The target was a DNA-binding helix-turn-helix protein with this sequence: MAEIYKTDYIEIKKIMAEKEIKTIKELAEKTGINRNTLSNILNGKVQPSSDVMEKLVFSLEIPPEKAGRIFFSLILRTA

The starting antibody Fv, numbered sequentially along each of VH and VL, was: VH: QVQLVQSGAEVKKPGASVKVSCKASGYTFTDHDIHWVRQAPGQGLEWMGYIDPKNGNTKYNEKFRGKATMTSDTSASTAYMELSSLRSDDTAVYYCARSGDDSQGFDYWGQGTTVTVSS VL: DIVMTQSPSTLSASVGDRVTITCKASQDIMDDLAWYQQKPGKAPKLLISDADTLESGVPSRFSGSGSGTEFTLTISSLQPDDFATYFCQQLFGESLTFGQGTKLEIK

Co-folded model of the target and the binder:
Amino acid sequence: MAEIYKTDYIEIKKIMAEKEIKTIKELAEKTGINRNTLSNILNGKVQPSSDVMEKLVFSLEIPPEKAGRIFFSLILRTA
Amino acid sequence: QVQLVQSGAEVKKPGASVKVSCKASGYTFTDHDIHWVRQAPGQGLEWMGYIDPKNGNTKYNEKFRGKATMTSDTSASTAYMELSSLRSDDTAVYYCARSGDDSQGFDYWGQGTTVTVSS
Amino acid sequence: DIVMTQSPSTLSASVGDRVTITCKASQDIMDDLAWYQQKPGKAPKLLISDADTLESGVPSRFSGSGSGTEFTLTISSLQPDDFATYFCQQLFGESLTFGQGTKLEIK
Repeated sequence: MAEIYKTDYIEIKKIMAEKEIKTIKELAEKTGINRNTLSNILNGKVQPSSDVMEKLVFSLEIPPEKAGRIFFSLILRTA
Repeated sequence: QVQLVQSGAEVKKPGASVKVSCKASGYTFTDHDIHWVRQAPGQGLEWMGYIDPKNGNTKYNEKFRGKATMTSDTSASTAYMELSSLRSDDTAVYYCARSGDDSQGFDYWGQGTTVTVSS
Repeated sequence: DIVMTQSPSTLSASVGDRVTITCKASQDIMDDLAWYQQKPGKAPKLLISDADTLESGVPSRFSGSGSGTEFTLTISSLQPDDFATYFCQQLFGESLTFGQGTKLEIK
């Protein structure tokens, strides 16, 4: 497979803002995901594992159709 | 007992180059990025860039692009920074530091290498 | 680049005082901020990571707080060993910029 899926971390930040989650530490507490793993996802450095994706979807209440667009983008967005 | 040991002080003429080394011990060298930080006399800290020793990838502060070249030798657990076309305002202490995995702060620093550029 | 602005630039205080140093970011950096202590002729020492997490071996009189754009370092009861320059650093952006430093002088 030539393509590598990328996470739309900008959209994750928008959802965090909507839910009044202001820090990476708060997101880690809400999701149970390691703080530095989240930092690397939110900085665009790392694609989350399926377990991490599931925790994010559950904790941020991401609808399934939106989750597909967020985690399986073939185009990296930057701010 | 993580340790970063830098090469000794250098006195250079304008226009010369210098290569500073940073030898790591006490951890797996390829597990942590190595950052370089400059401190001019009486001044604050200025981030210059980093190298990922696992793959040789670098990121530079744009101010130092073309001035600094960062490399590493994984077999020697050593990072290097070369400064080219030295000017008197390149006189500074140069530090290497590693990033932590669980925190992104620079948890271990070399002792610093003083580079003096004088005519 | 994300600009980090520290205040004050110089702070004079007595042993036993509570001191606070402020760092402001030019944009939201969440909690990706570190604090360092540097003594003359020495490399910086990491005190606090993730805005509020005290590094192992750092005295508990040091604490950090803040998120987003405003951060503080507090020393609850100043000791003679705390005479140093303090730097914040943001770790969120592509360039990992430092504040300009705060020199803490003992009266």

Nothing was measured in a lab: every structure was computed, and each effect was judged from the predicted interface.

The first design made the substitution F92M in VL CDR-L3, and its predicted effect was positive. VL Phe92 had rested against the target's Lys13, whereas methionine made only glancing contact with the target's Lys13, Ile24, Leu42 and Asn43. A flexible side chain may have fitted this surface more easily than a rigid ring, although no firm new contact accounted for the gain. This design became the running best.

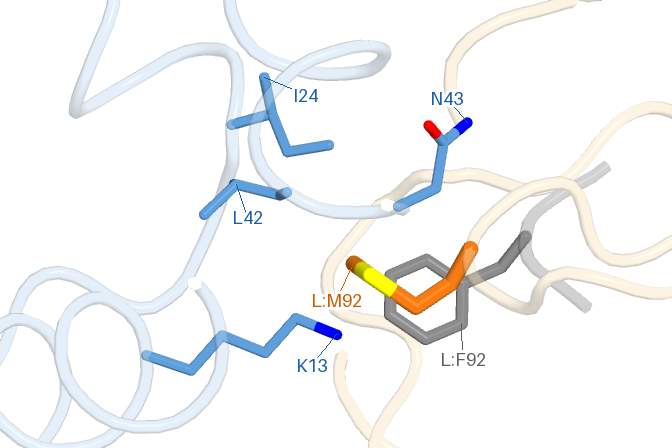
VL F92M is shown with the old side chain in gray, the new one in orange, and target residues Lys13, Ile24, Leu42 and Asn43 in blue. Here and below, any dashes link polar atoms that lie close in one sampled model; the discussion ignores those that don't recur across predictions.

Adding VL D32E, in CDR-L1, was predicted to improve binding. Like the aspartate, VL Glu32 lay against target Ile24, formed a salt bridge with target Arg35 and hydrogen-bonded to target Ser39. It also reached target Asn43 with another hydrogen bond, probably because its extra methylene carried the same charge farther. That apparently outweighed three losses: VH Tyr50's contact with target Lys45, and the backbone hydrogen bonds from VH Ser103 to target Asn36 and from VL Asp31 to target Arg35. The substitution was kept.

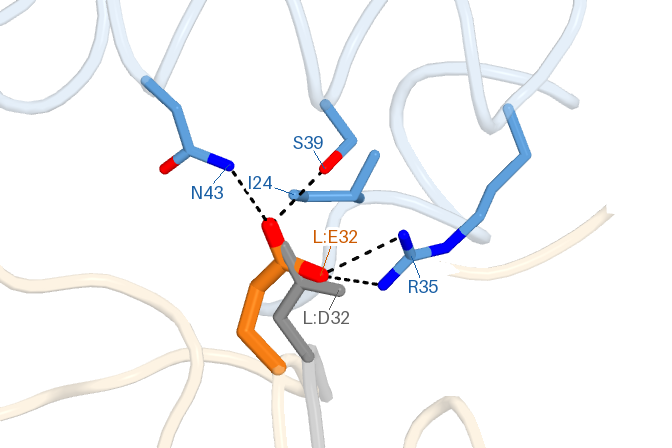
VL D32E is shown with target residues Ile24, Arg35, Ser39 and Asn43.

For VH Q104L, in CDR-H3, the predicted effect was negative. VH Gln104 had touched target Ser39 and hydrogen-bonded to both it and target Asn40. Leucine preserved the touch but could make neither bond, and a regained backbone hydrogen bond from VH Ser103 to target Asn36 did not make up the difference. A projecting hydrophobic side chain may have suited this polar patch poorly, and the running best stayed as it was.

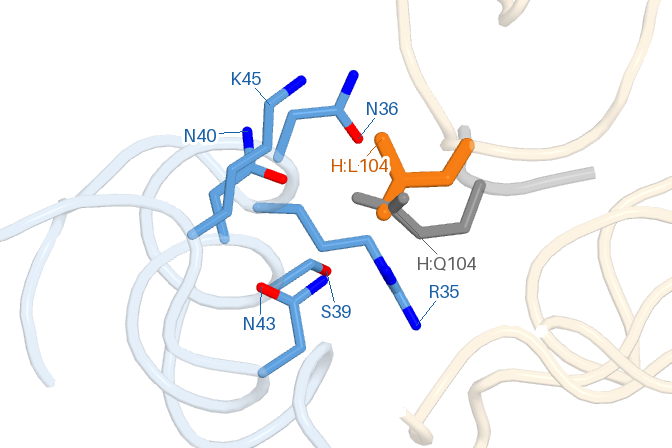
VH Q104L appears among target residues including Asn36, Ser39 and Asn40.

The next design combined VH H32N, Q104P and G105A with VL M30L, and together they were predicted to improve binding. VH positions 32, in CDR-H1, and 105, in CDR-H3, had no stable contact with the target before or after. VH Pro104 gave up the glutamine's hydrogen bonds and only grazed the target's Arg35, Asn36 and Ser39, so those bonds were dispensable in this setting. In CDR-L1, VL Met30 had spread over the target's Lys13, Met16, Lys22, Thr23 and Ile24, while leucine concentrated on the hydrophobic pair, Met16 and Ile24. A neater hydrophobic fit or a stiffer CDR-H3 could have helped, but no substitution could be credited alone. All four entered the running best.

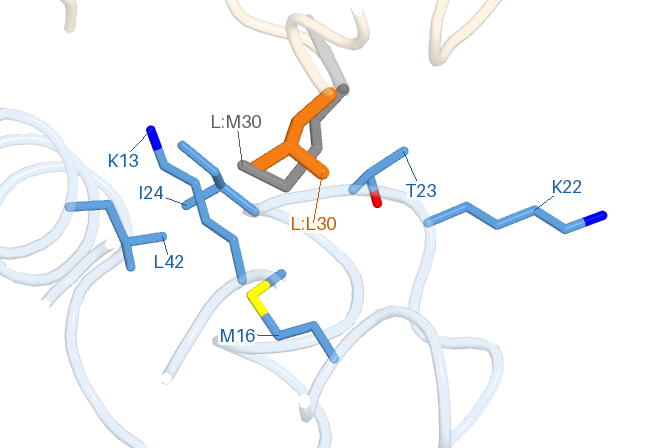
VL M30L is shown with target residues Lys13, Met16, Lys22, Thr23, Ile24 and Leu42.

VL D31I, in CDR-L1, was predicted to impair binding severely. VL Asp31 had nestled against the target's Thr23 and Ile24, hydrogen-bonded to the backbone of target Ile24 and Lys25, and paired with target Arg35. Backbone amides at the start of a helix are natural partners for a carboxylate, and isoleucine offers them nothing. The variant could not be placed reliably on the target and was dropped.

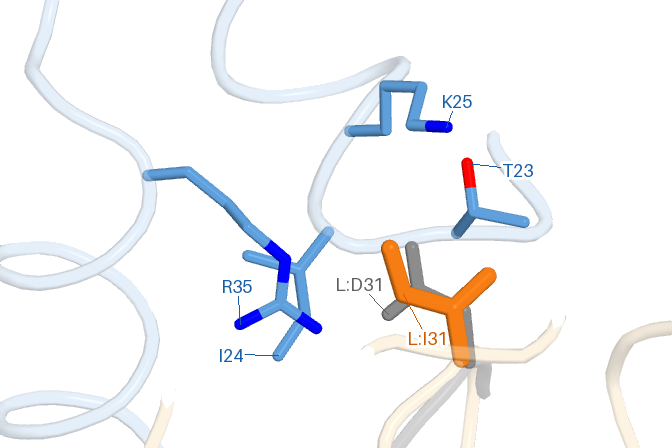
VL D31I is laid onto the earlier design's pose, beside target residues Thr23, Ile24, Lys25 and Arg35.

In CDR-L3, VL L91G had a strongly negative predicted effect. Both leucine and glycine only brushed target Asn43, so direct contact explained little. However, VL Glu32 lost its hydrogen bond to that same asparagine. The leucine may have braced the neighboring loops in a way that a flexible residue with no side chain could not, and it stayed in the running best.

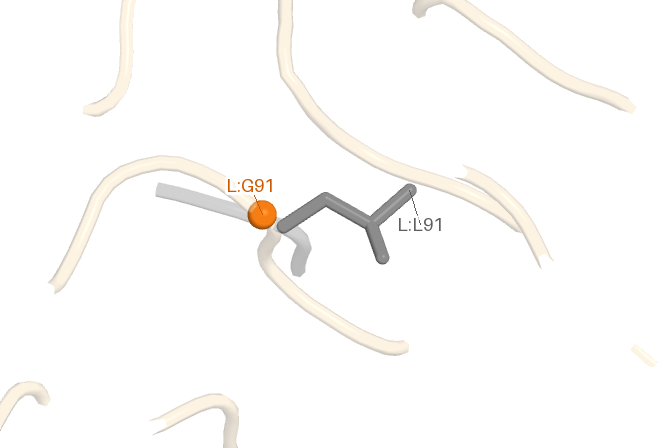
VL L91G is shown with no target residue near enough to be drawn.

A design carrying VH P104L with VL D31N, E32K and D50G was predicted to impair binding greatly. VL Asp31, Glu32 and Asp50, the last in CDR-L2, had each formed a salt bridge with target Arg35. The substitutions removed two of those charges and reversed the other, while also replacing the lightly contacting VH proline. No dependable pose emerged. Dismantling the acidic cluster was a plausible cause, though the four effects could not be separated, and none of the substitutions was kept.

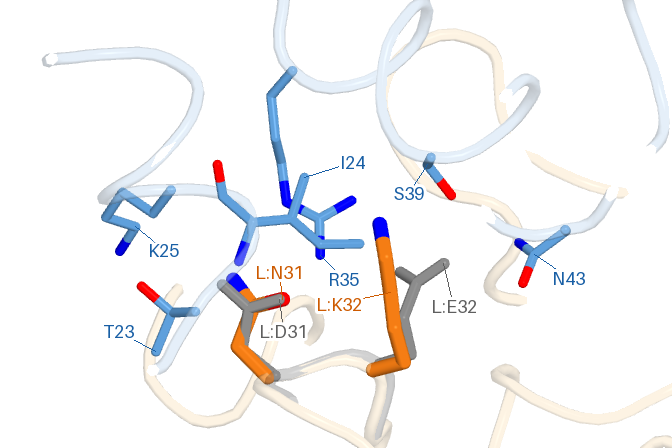
VL E32K and D31N are overlaid on the earlier design's pose, near target residues including Ile24, Arg35, Ser39 and Asn43.

When VH P104F was combined with VL L30G, E32D and M92F, the predicted effect was sharply negative. Two substitutions undid earlier gains, shortening the VL acid that had reached target Asn43 and restoring the ring where VL Met92 now leaned on target Lys13. Glycine also removed the side chain covering target Met16 and Ile24, and phenylalanine added bulk to CDR-H3. The pose was too uncertain to show new contacts, and the design was set aside.

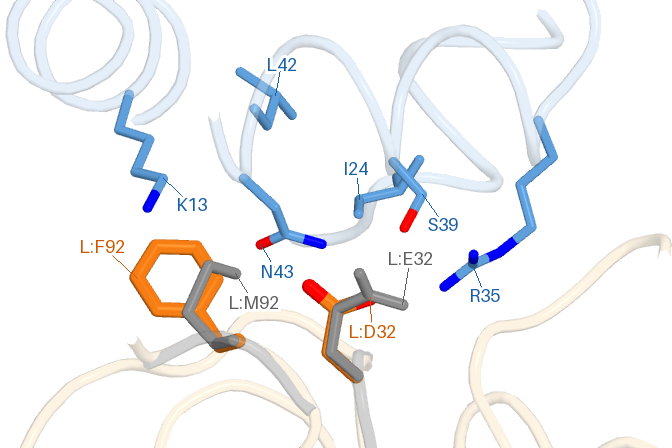
VL E32D and M92F are laid onto the earlier design's pose, with target residues including Lys13, Arg35 and Asn43.

VL E32L on its own was predicted to impair binding by a large margin. Leucine sat against the target's Ile24 and Ser39, but lacked the glutamate's salt bridge to target Arg35 and its hydrogen bonds to target Ser39 and Asn43. Neighboring VL Asp31 lost its own bridge to the arginine too. New contacts from VH Tyr50 to target Lys45 and from the VH Gly100 backbone to target Asn36 did not compensate. Filling the space was apparently not enough, so the glutamate remained.

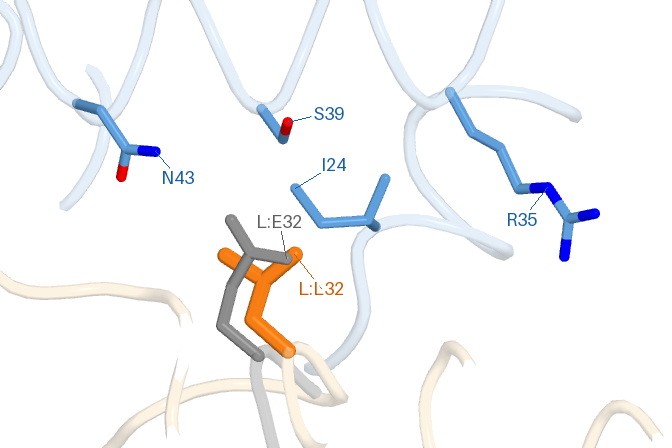
VL E32L is shown with target residues Ile24, Arg35, Ser39 and Asn43.

The predicted effect of VH S103P, in CDR-H3, was strongly negative. The serine had only skimmed target Asn36, and proline made no lasting contact. Elsewhere, VH Asp102 settled against target Asn36 and VL Thr53 gained a hydrogen bond to target Lys25, but VL Glu32 lost its bond to target Asn43. A second consecutive proline may have reshaped the loop, although the contacts did not clearly explain so large a penalty. The running best was unchanged.

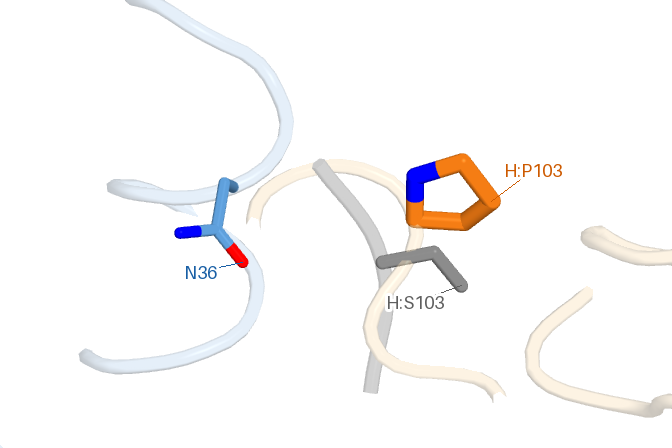
VH S103P appears beside target residue Asn36.

With VL D31S, the predicted effect was again negative and large. Serine is small and can hydrogen-bond, but it has neither the charge to pair with target Arg35 nor two oxygens to offer the backbone of target Ile24 and Lys25. The variant had no trustworthy placement and was discarded. Taken with the isoleucine result, this suggested that the site needed the carboxylate and that polarity alone would not do.

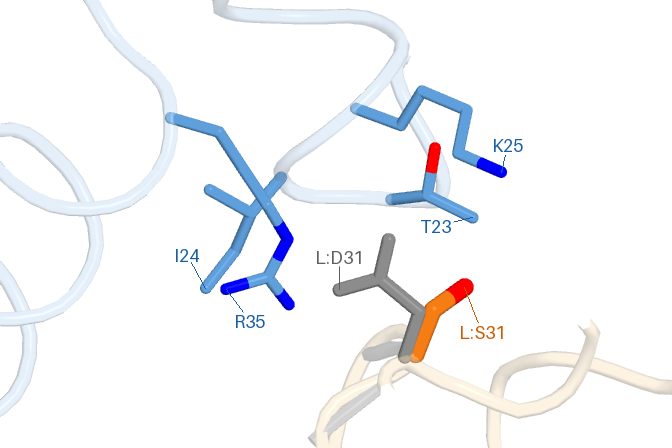
VL D31S is overlaid on the earlier design's pose, with target residues Thr23, Ile24, Lys25 and Arg35.

The substitution VL E32Q was predicted to impair binding heavily. Glutamine, nearly the same shape as glutamate but neutral, retained the contact with target Ile24 and the hydrogen bond to target Ser39. The links to target Arg35 and Asn43 disappeared, as did VL Asp31's salt bridge. The VH Gly100 backbone bonded to target Asn36 and VH Pro104 met target Ser39, without rescuing the design. This close comparison pointed to the importance of negative charge, and VL Glu32 was retained.

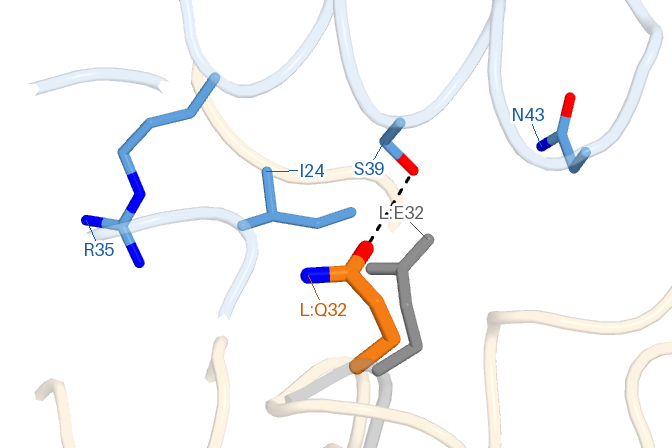
VL E32Q is shown with target residues Ile24, Arg35, Ser39 and Asn43.

Another design joined VH P104W to VL L30Y, D31L and M92Y, with a severely negative predicted effect. Large aromatics replaced the VH proline near target Ser39, the VL leucine on target Met16 and Ile24, and the VL methionine on target Lys13. No convincing complex was modelled. Losing VL Asp31 might have been sufficient, given the single substitutions there, but crowding could also have contributed. Nothing was carried forward.

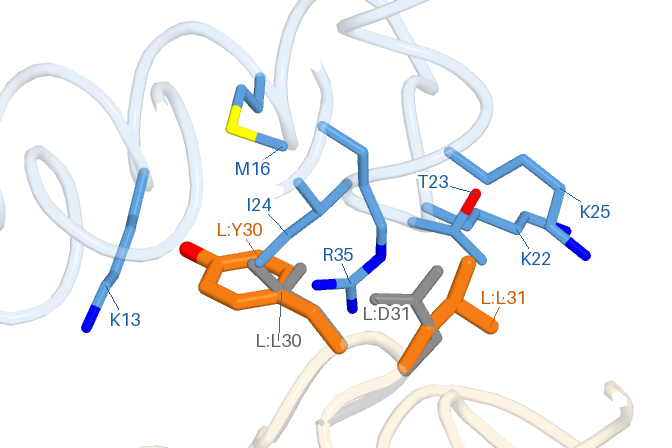
VL D31L and L30Y are laid onto the earlier design's pose, near target residues including Met16, Ile24, Lys25 and Arg35.

Together, VH D102H and VL D31N, D52S and M92N were predicted to impair binding greatly. VH Asp102 had made only slight contact with target Asn36, but VL Asp31 and Asp52 had formed salt bridges with target Arg35 and Lys25, respectively, and VL Met92 had lain against target Lys13. The new contacts could not be read because the pose was unreliable. Removing acids opposite a basic surface probably mattered, though no single substitution could be blamed, and the running best stood.

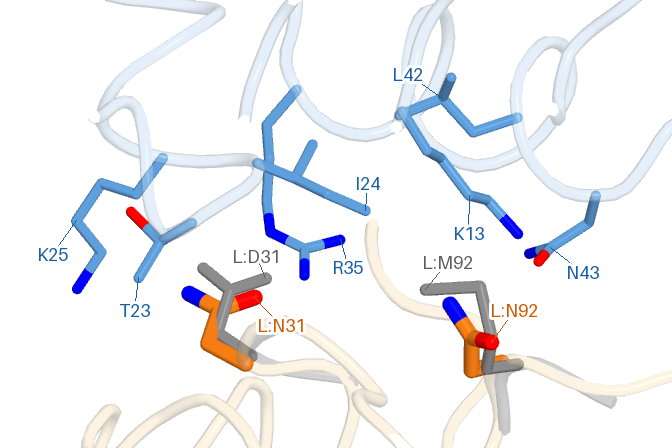
VL D31N and M92N are superimposed on the earlier design's pose, with target residues including Lys13, Ile24, Lys25 and Arg35.

For VL L30Q, the predicted effect was strongly negative. Leucine had fitted against the target's Met16 and Ile24, whereas glutamine only grazed those two and the target's Lys13, Lys22 and Thr23. VL Thr53 gained a hydrogen bond to target Lys25, while VH Asp33 lost a salt bridge with target Lys45. A polar amide was probably a poor cover for the hydrophobic patch, so leucine stayed.

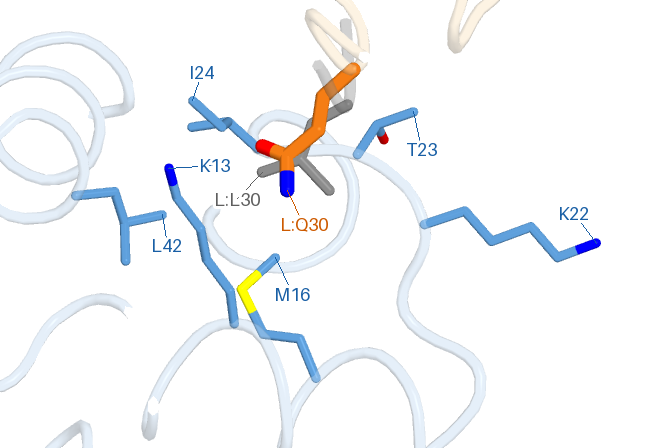
VL L30Q appears with target residues Lys13, Met16, Lys22, Thr23, Ile24 and Leu42.

VL D52T, in CDR-L2, was predicted to impair binding. The aspartate's salt bridge with target Lys25 vanished, and neutral threonine found no consistent contact in its place. The penalty was smaller than for removing the charge at VL position 31 or 32, which suggested a supporting role for this bridge. The substitution was not kept.

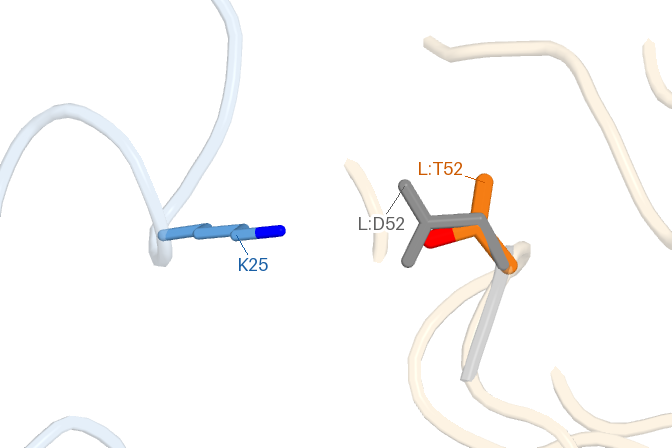
VL D52T is shown beside target residue Lys25.

Combining VH P104N with VL D31Q, M92W and E94L gave a large negative predicted effect. The binder shifted on the target and made several new contacts. VH Asn104 hydrogen-bonded to target Arg35 and Ser39, VL Gln31 paired backbone to backbone with target Lys22, and VL Trp92 lay on target Lys13 with a backbone hydrogen bond. VL Glu32 bonded to the backbone of target Ile24, VL Asp50 met target Thr23, and VL position 94 still only brushed target Tyr9. In exchange, the VL Asp31 network was gone, VL Leu30 left target Met16 and Ile24, and VL Glu32 lost its bond to target Ser39. The new contacts were apparently poor replacements for the old ones, and the design was dropped.

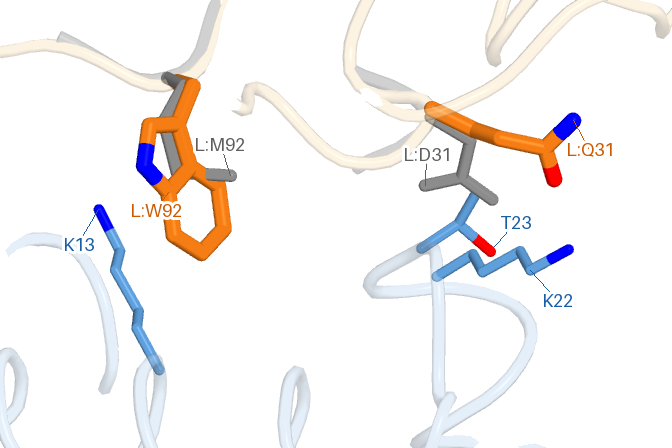
VL D31Q and M92W are shown with the old binder laid onto the new pose, beside target residues Lys13, Lys22 and Thr23.

A design with VL D31L, E32N, M92L and E94W was predicted to impair binding severely. It removed both CDR-L1 carboxylates that had engaged target Arg35, and changed the CDR-L3 residues next to target Lys13 and Tyr9. No pose could be assigned with confidence. The missing acids were the likeliest explanation in light of the single substitutions, while the CDR-L3 effects remained unresolved. This design was also set aside.

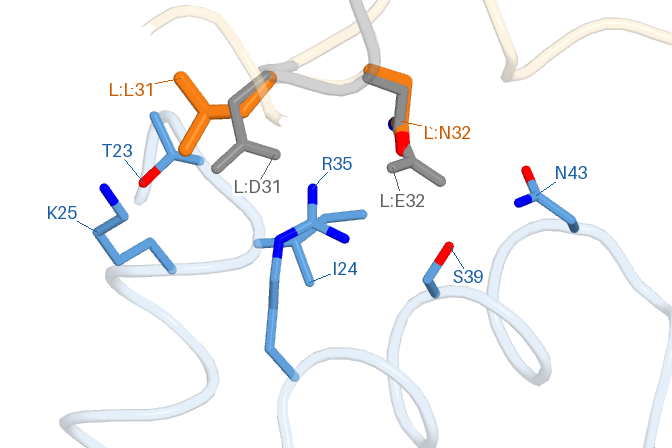
VL D31L and E32N are overlaid on the earlier design's pose, with target residues including Ile24, Arg35, Ser39 and Asn43.

The best design overall was therefore the fourth, carrying VH H32N, Q104P and G105A with VL M30L, D32E and F92M. It was predicted to bind far better than the starting antibody, with moderate confidence in its modelled interface. Its sequence was: VH: QVQLVQSGAEVKKPGASVKVSCKASGYTFTDNDIHWVRQAPGQGLEWMGYIDPKNGNTKYNEKFRGKATMTSDTSASTAYMELSSLRSDDTAVYYCARSGDDSPAFDYWGQGTTVTVSS VL: DIVMTQSPSTLSASVGDRVTITCKASQDILDELAWYQQKPGKAPKLLISDADTLESGVPSRFSGSGSGTEFTLTISSLQPDDFATYFCQQLMGESLTFGQGTKLEIK

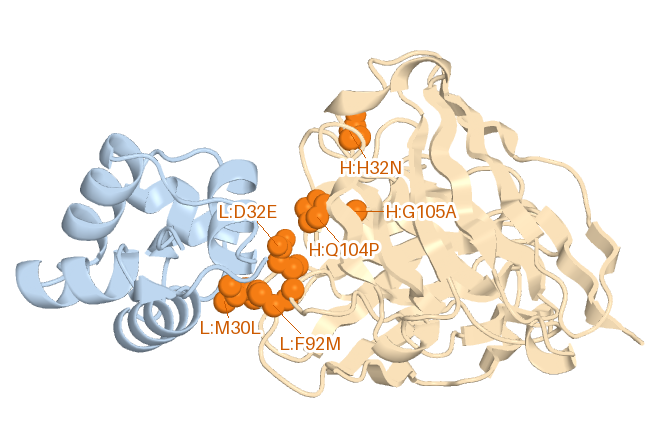
The whole final complex is shown with the target in pale blue, the binder in pale orange, and the side chains that differ from the start as orange spheres.

Against this target, the predictions favored an acidic VL surface centered on CDR-L1. They preferred aspartate at VL position 31, where it engaged the backbone of target Ile24 and Lys25 as well as target Arg35. At VL position 32 they preferred glutamate, which had the charge for that arginine and the length to span target Ser39 and Asn43. VL Asp50 completed the cluster around the arginine, although it was never changed alone, and VL Asp52 added a useful bridge to target Lys25. VH contributed a salt bridge from Asp33 to target Lys45 and a backbone hydrogen bond from Asp101 to target Asn36, neither tested directly.

Beside these charges, the predictions favored medium-sized nonpolar side chains: VL Leu30 on target Met16 and Ile24, and VL Met92 on target Lys13. They also favored keeping VL Leu91 and VH Ser103 over glycine and proline, respectively, despite how little either touched the target. Proline at VH position 104 was supported only as part of a combination. What they disfavored most consistently was neutralizing the CDR-L1 acids, even with a similarly shaped amide, and they also weighed against a polar residue at VL position 30 and against trading the central contacts for new ones elsewhere.